# Fitting a nanobody to an acyl carrier protein

The starting design is a 113-residue nanobody, modelled against helices and nearby loops of an acyl carrier protein from Betaproteobacteria. All structures and binding effects here are computed predictions rather than measurements.

Target sequence: MDYKSIEEVVLKALAAVLKCEVTSDFSRENTPQWDSLKHIEVIFTVEDELDIQFTEDEMGGLDSVSSIVGTILTRHAT

Starting nanobody: QVQLQESGGGLVQPGGSLRLSCAASGTIHKYSVMGWYRQAPGKERELVASIFSDGGALYAESVEGRFTISRDNVKNTLYLQMNSLKPEDTAMYYCRDFYYESWGQGTQVTVSS

Modelled complex:
Amino acid sequence: MDYKSIEEVVLKALAAVLKCEVTSDFSRENTPQWDSLKHIEVIFTVEDELDIQFTEDEMGGLDSVSSIVGTILTRHAT
Amino acid sequence: QVQLQESGGGLVQPGGSLRLSCAASGTIHKYSVMGWYRQAPGKERELVASIFSDGGALYAESVEGRFTISRDNVKNTLYLQMNSLKPEDTAMYYCRDFYYESWGQGTQVTVSS
């Protein structure tokens, strides 16, 4: 999968879970409604849509659109 | 589209350091992910390090703690600082832009006494 396809999946998942429009500069730090429960929902949605599983050591770094997209691109999409 | 050019490779003794640079011919996209790969003779190309648009980075286990990836969005340049080099780090090193799906031509790193 390429960057744009993965980005689209991640943005759609986040928008659906947070119930707002999102862009690639969103993070848990700058988006208060992206709480721990919402985060779990986003990660499960992305894993299901892409048929992937994030590893335990990856989970701690999945705190922004850019980190989620980048982790998928570099560890799960090759 | 972006064209990438690596530099900074060379011959170095074990325990030494090198800094690789990857210059982009245009503006690296604001959200792009960048990475360094390497390929040793007879082996598959492997990811060494990647850096996200927010500055977060991932490293291969074999280089964790020894290598540091960084990017300068003003200069459109990606860096790889390589410390405590070992003979097994010998490889051709490639820069990659995941947004434009571009690769550099590579720079040779050889770690030998």

Numbering runs sequentially along each chain, and residues are the nanobody's unless marked as the target's.

Val33 in CDR1, Phe52 in CDR2 and Phe98 in CDR3 lie along the target helix carrying Ser66, Gly70, Leu73 and Thr74. Leu47 and Ser50 also touch target Thr74, while Leu58 reaches target Thr71 and Arg75. Tyr31 and Tyr99 meet target Tyr3. Two acidic residues, Asp54 and Glu101, sit near target Asp63 and Asp2, respectively.

## Step 1

Problem: Does changing valine 33 to proline help, hurt or do neither?

Solution: It helps predicted binding, giving a new running best. Pro33 keeps valine's contacts with target Gly70 and Leu73 and adds target Tyr3. His29 also reaches that tyrosine, although Tyr31 loses its backbone hydrogen bond to it. Proline's compact ring may suit the shallow surface beside a glycine.

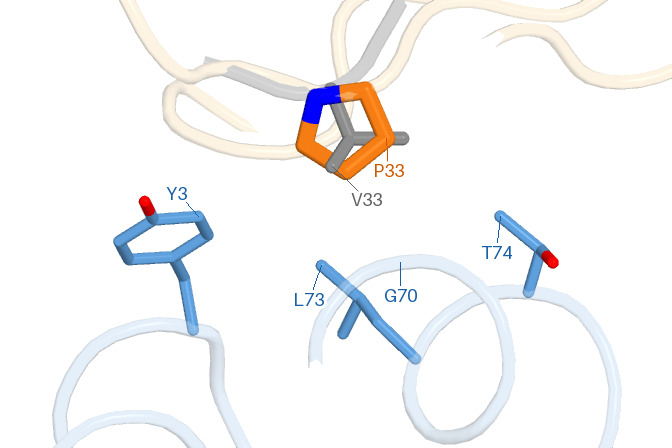
Valine 33 to proline, with the old side chain gray, the new one orange, and target Tyr3, Gly70, Leu73 and Thr74 blue. Dashes in these pictures mark polar contacts in a single prediction; some don't hold up in repeat predictions, and the text doesn't count them.

## Step 2

Problem: If we change leucine 58 to asparagine, do we lose affinity?

Solution: Yes, predicted affinity falls sharply. Leucine rests against target Thr71 and Arg75, whereas the variant cannot be placed reliably. A more polar side chain may supply too little surface for that packing.

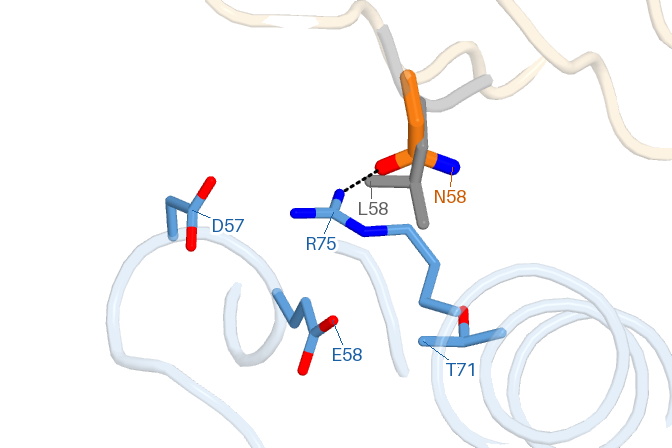
Leucine 58 to asparagine, near target Thr71 and Arg75.

## Step 3

Problem: Tighter or looser binding after phenylalanine 98 to tyrosine?

Solution: Much looser, by prediction. Both rings contact target Leu73 and Thr74, so the contacts do not explain the cost of the added hydroxyl.

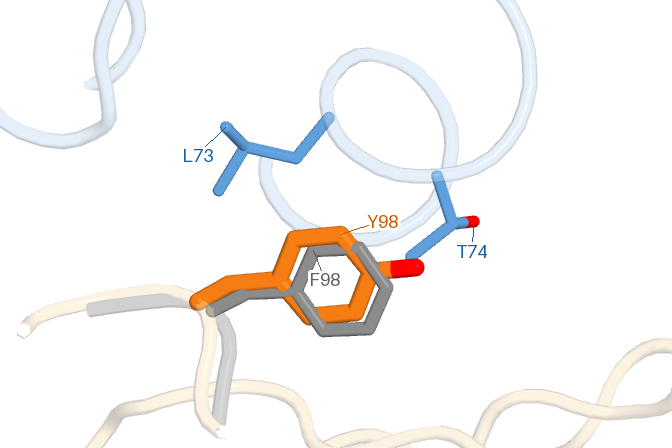
Phenylalanine 98 to tyrosine, beside target Leu73 and Thr74.

## Step 4

Problem: How would you describe the impact of alanine 57 to threonine?

Solution: Negligible, the prediction suggests. Neither residue holds a lasting contact with the target, and the running best keeps alanine.

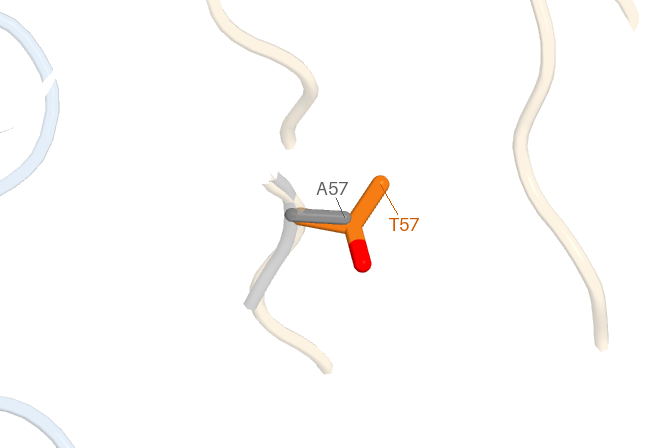
Alanine 57 to threonine, with no target residue close enough to draw.

## Step 5

Problem: What do phenylalanine 52 to threonine, leucine 58 to histidine and phenylalanine 98 to tyrosine together do to affinity?

Solution: They raise predicted affinity, and all three join the running best. Thr52 keeps target Gly70 but gives up phenylalanine's contacts with target Ser67 and Thr71. His58 keeps target Arg75 and releases target Thr71, while Tyr98 stays on target Leu73 and Thr74.

Elsewhere, Tyr31 gains target Ser66, Pro33 gains target Thr74, and the Ala57 backbone hydrogen bonds to target Arg75. Leu47 loses its contact, and Ser53 and Asp54 lose hydrogen bonds. The nanobody may have settled differently, accommodating the previously costly tyrosine, but no single replacement can take the credit.

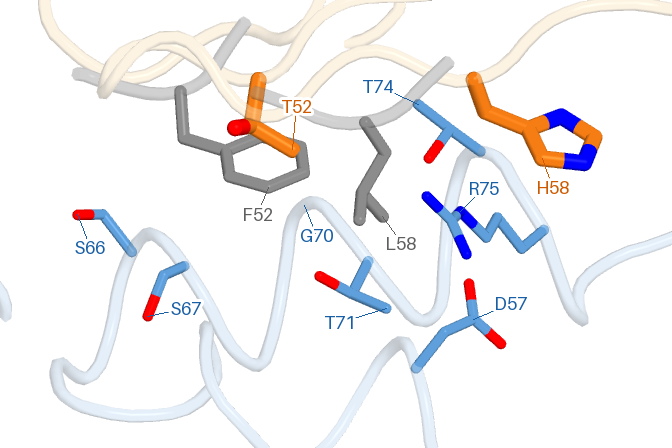
Phenylalanine 52 to threonine and leucine 58 to histidine, near target Gly70, Thr71 and Arg75.

## Step 6

Problem: Rate alanine 57 to threonine in this new setting: helpful, harmful or neutral?

Solution: It hurts predicted binding. The backbone hydrogen bond to target Arg75 disappears, His29 leaves target Tyr3, and Pro33 leaves target Leu73. Branched threonine may disturb the backbone, which had no such bond to lose in step 4.

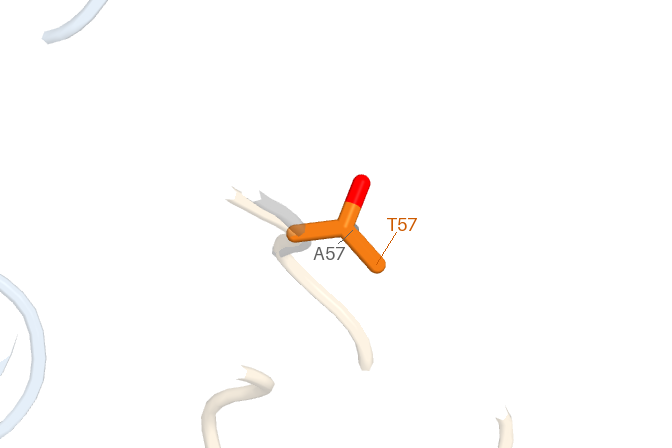
Alanine 57 to threonine, with no target residue within drawing range.

## Step 7

Problem: If we change proline 33 to tyrosine, aspartate 54 to asparagine and tyrosine 98 to lysine, do we lose affinity?

Solution: Yes, predicted affinity falls steeply, and no convincing complex emerges. Removing the charge near target Asp63 cannot rescue the combination. Tyrosine may crowd target Gly70, and lysine may cover target Leu73 poorly, but their effects are inseparable here.

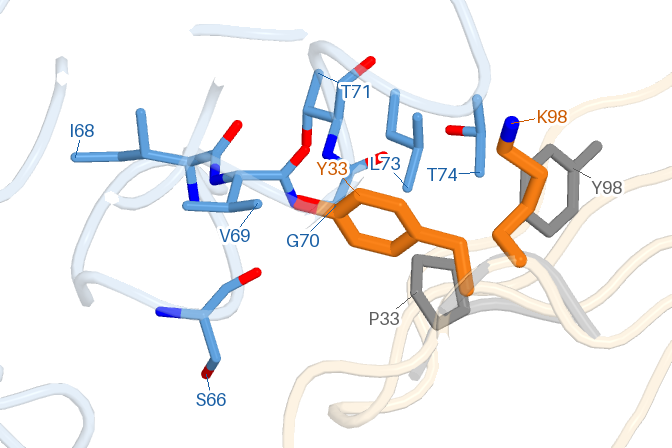
Proline 33 to tyrosine and tyrosine 98 to lysine, overlaid on the earlier pose near target Gly70, Leu73 and Thr74.

## Step 8

Problem: Tighter or looser after glutamate 101 to aspartate?

Solution: Looser, as modelled. Glutamate only grazes target Asp2, and the shorter aspartate makes no consistent contact. His29 also loses target Tyr3, and Ala57 its bond to target Arg75, suggesting an indirect effect on the fit.

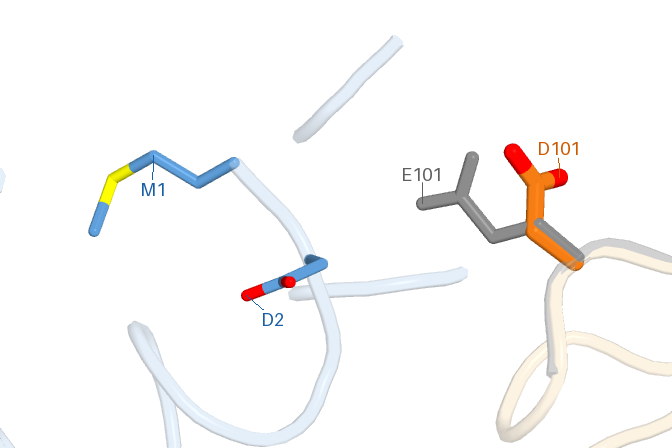
Glutamate 101 to aspartate, near target Met1 and Asp2.

## Step 9

Problem: What is the impact of returning proline 33 to valine?

Solution: Strongly negative for predicted binding. Proline touches target Tyr3, Gly70, Leu73 and Thr74, while the valine variant has no dependable placement. Valine was tolerated at the start, so the interface may now rely more on proline's shape or rigidity.

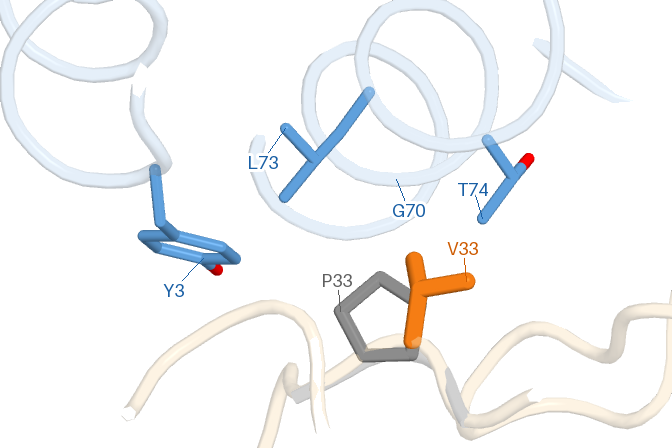
Proline 33 to valine, overlaid on the earlier pose near target Tyr3, Gly70, Leu73 and Thr74.

## Step 10

Problem: What do proline 33 to leucine, tyrosine 98 to histidine and tyrosine 99 to arginine do to affinity?

Solution: They greatly lower predicted affinity, leaving the binding geometry uncertain. Both residues covering target Leu73 and Thr74 change at once. Tyr99 also lies against target Tyr3 and Lys4, where arginine could bring charge repulsion. Any of these might contribute.

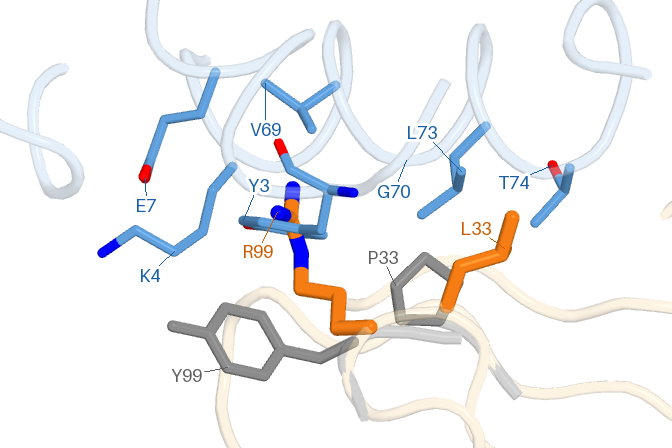
Proline 33 to leucine and tyrosine 99 to arginine, overlaid on the earlier pose near target Tyr3, Lys4 and Leu73.

## Step 11

Problem: Do proline 33 to valine, histidine 58 to leucine and tyrosine 98 to asparagine help, hurt or do neither?

Solution: They hurt predicted binding badly, with no reliable bound arrangement. The original residues span target Tyr3 and the helix out to target Arg75. Valine alone was already very costly, so this says little about the other two replacements.

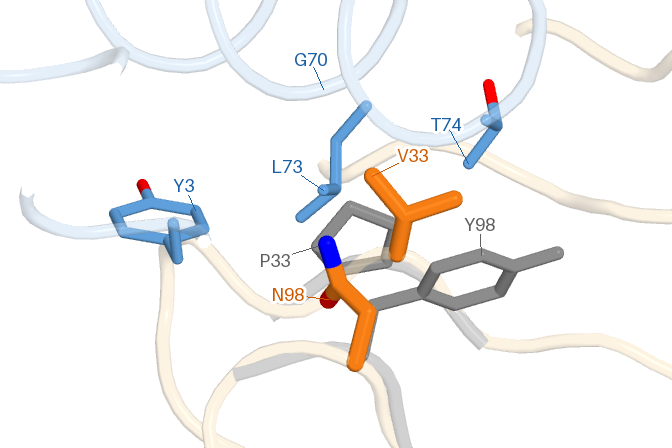
Proline 33 to valine and tyrosine 98 to asparagine, overlaid on the earlier pose near target Tyr3, Leu73 and Thr74.

## Step 12

Problem: If we change proline 33 to valine, threonine 52 to phenylalanine and tyrosine 98 to asparagine, do we lose affinity?

Solution: Yes, the predicted loss is large, and placement is again uncertain. Restoring phenylalanine near target Gly70 does not compensate for replacing both rings over target Leu73 and Thr74.

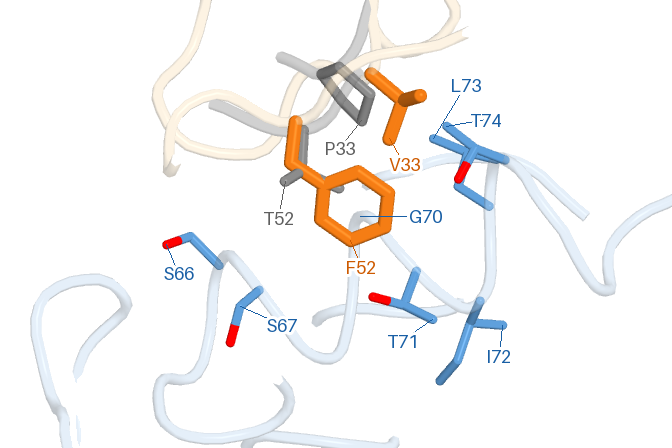
Proline 33 to valine and threonine 52 to phenylalanine, overlaid on the earlier pose near target Ser67, Gly70 and Leu73.

## Step 13

Problem: Tighter or looser after tyrosine 98 to asparagine alone?

Solution: Far looser, by prediction, with no trustworthy fit even though Pro33 remains. A small polar amide probably cannot replace the broad surface that tyrosine lays over target Leu73 and Thr74.

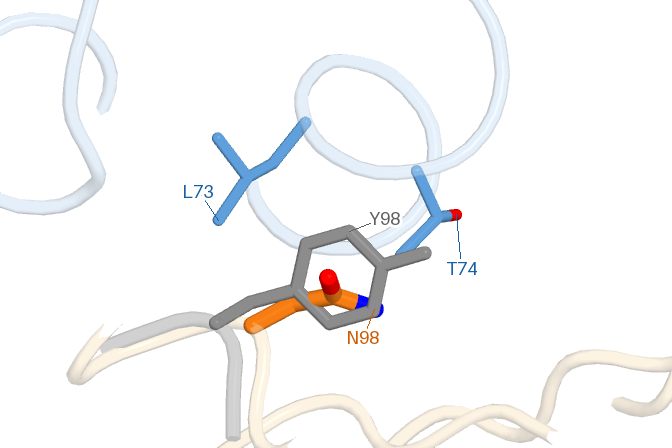
Tyrosine 98 to asparagine, beside target Leu73 and Thr74.

## Step 14

Problem: How would you describe the impact of aspartate 54 to arginine?

Solution: Negative, the prediction suggests. Arginine turns the like-charge pairing with target Asp63 into a salt bridge and touches target Ser64 and Ser67. However, Ala57 loses its bond to target Arg75. Accommodating the long side chain may cost more than the salt bridge returns.

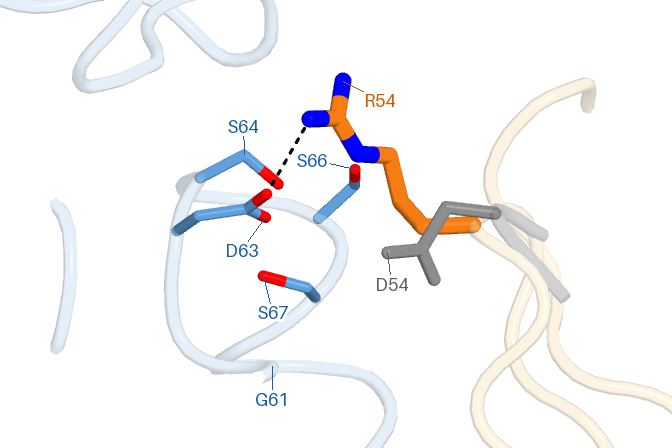
Aspartate 54 to arginine, near target Asp63, Ser64 and Ser67.

## Step 15

Problem: What do serine 50 to arginine, serine 53 to glutamate and aspartate 54 to methionine do to affinity?

Solution: They lower predicted affinity sharply, and no clear binding mode remains. Ser50 sits against target Thr74, where arginine may not fit. The replacements near target Ser66 and Asp63 also add bulk and alter charge, so the cause is unresolved.

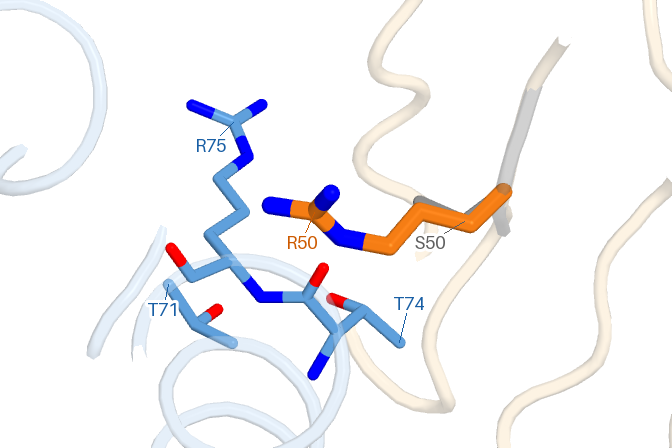
Serine 50 to arginine, overlaid on the earlier pose near target Thr71, Thr74 and Arg75.

## Step 16

Problem: Rate serine 53 to tyrosine: helpful, harmful or neutral?

Solution: It helps predicted binding and joins the running best. Serine only brushes target Ser66, whereas tyrosine rests against it. Neighboring Asp54 gains hydrogen bonds to target Ser64, Ser66 and the backbone of target Ser67. The ring may steady CDR2 where aspartate can accept those bonds.

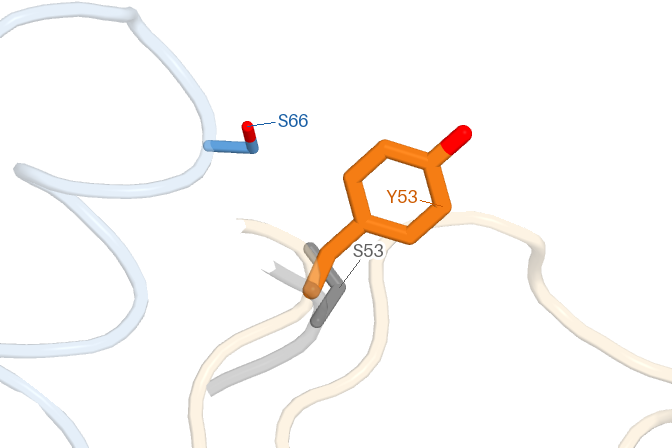
Serine 53 to tyrosine, beside target Ser66.

## What this target wants

The overall best design comes from step 16 and carries Pro33, Thr52, Tyr53, His58 and Tyr98. It is predicted to bind far better than the start, with a confidently modelled interface.

Final nanobody: QVQLQESGGGLVQPGGSLRLSCAASGTIHKYSPMGWYRQAPGKERELVASITYDGGAHYAESVEGRFTISRDNVKNTLYLQMNSLKPEDTAMYYCRDYYYESWGQGTQVTVSS

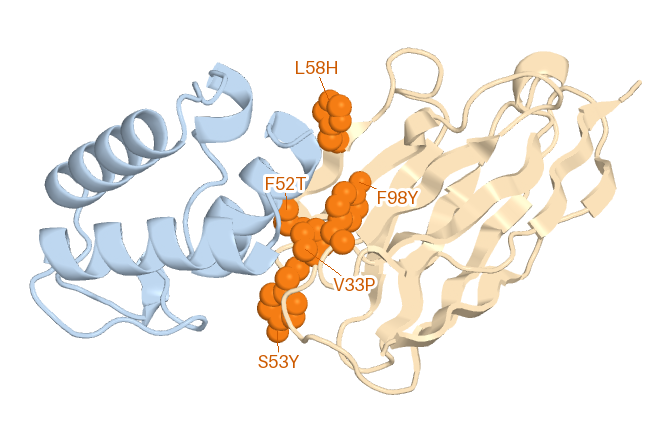
The final complex, with the target pale blue, the nanobody pale orange and side chains that differ from the start as orange spheres.

The predictions favor close packing over target Gly70, Leu73 and Thr74, supplied by compact proline at nanobody position 33 and an aromatic ring at 98. Tyrosine at 98 is supported only alongside Thr52 and His58, which touch target Gly70 and Arg75, respectively. Around this core, His29 and Tyr99 meet target Tyr3, Tyr31 meets target Ser24 and Ser66, and small Ser50 meets target Thr74, though none was tested alone.

Near the target's Ser64, Ser66 and Ser67, the predictions favor an aromatic residue at 53 beside a short hydrogen bond acceptor, aspartate, at 54.

In this setting they disfavor valine at 33, asparagine at 98, threonine at 57, aspartate at 101, and arginine at 54 despite its salt bridge. Asparagine at 58 also fares badly in the earlier design. Because preferences shift as neighbors change, judge each replacement in the design that will carry it.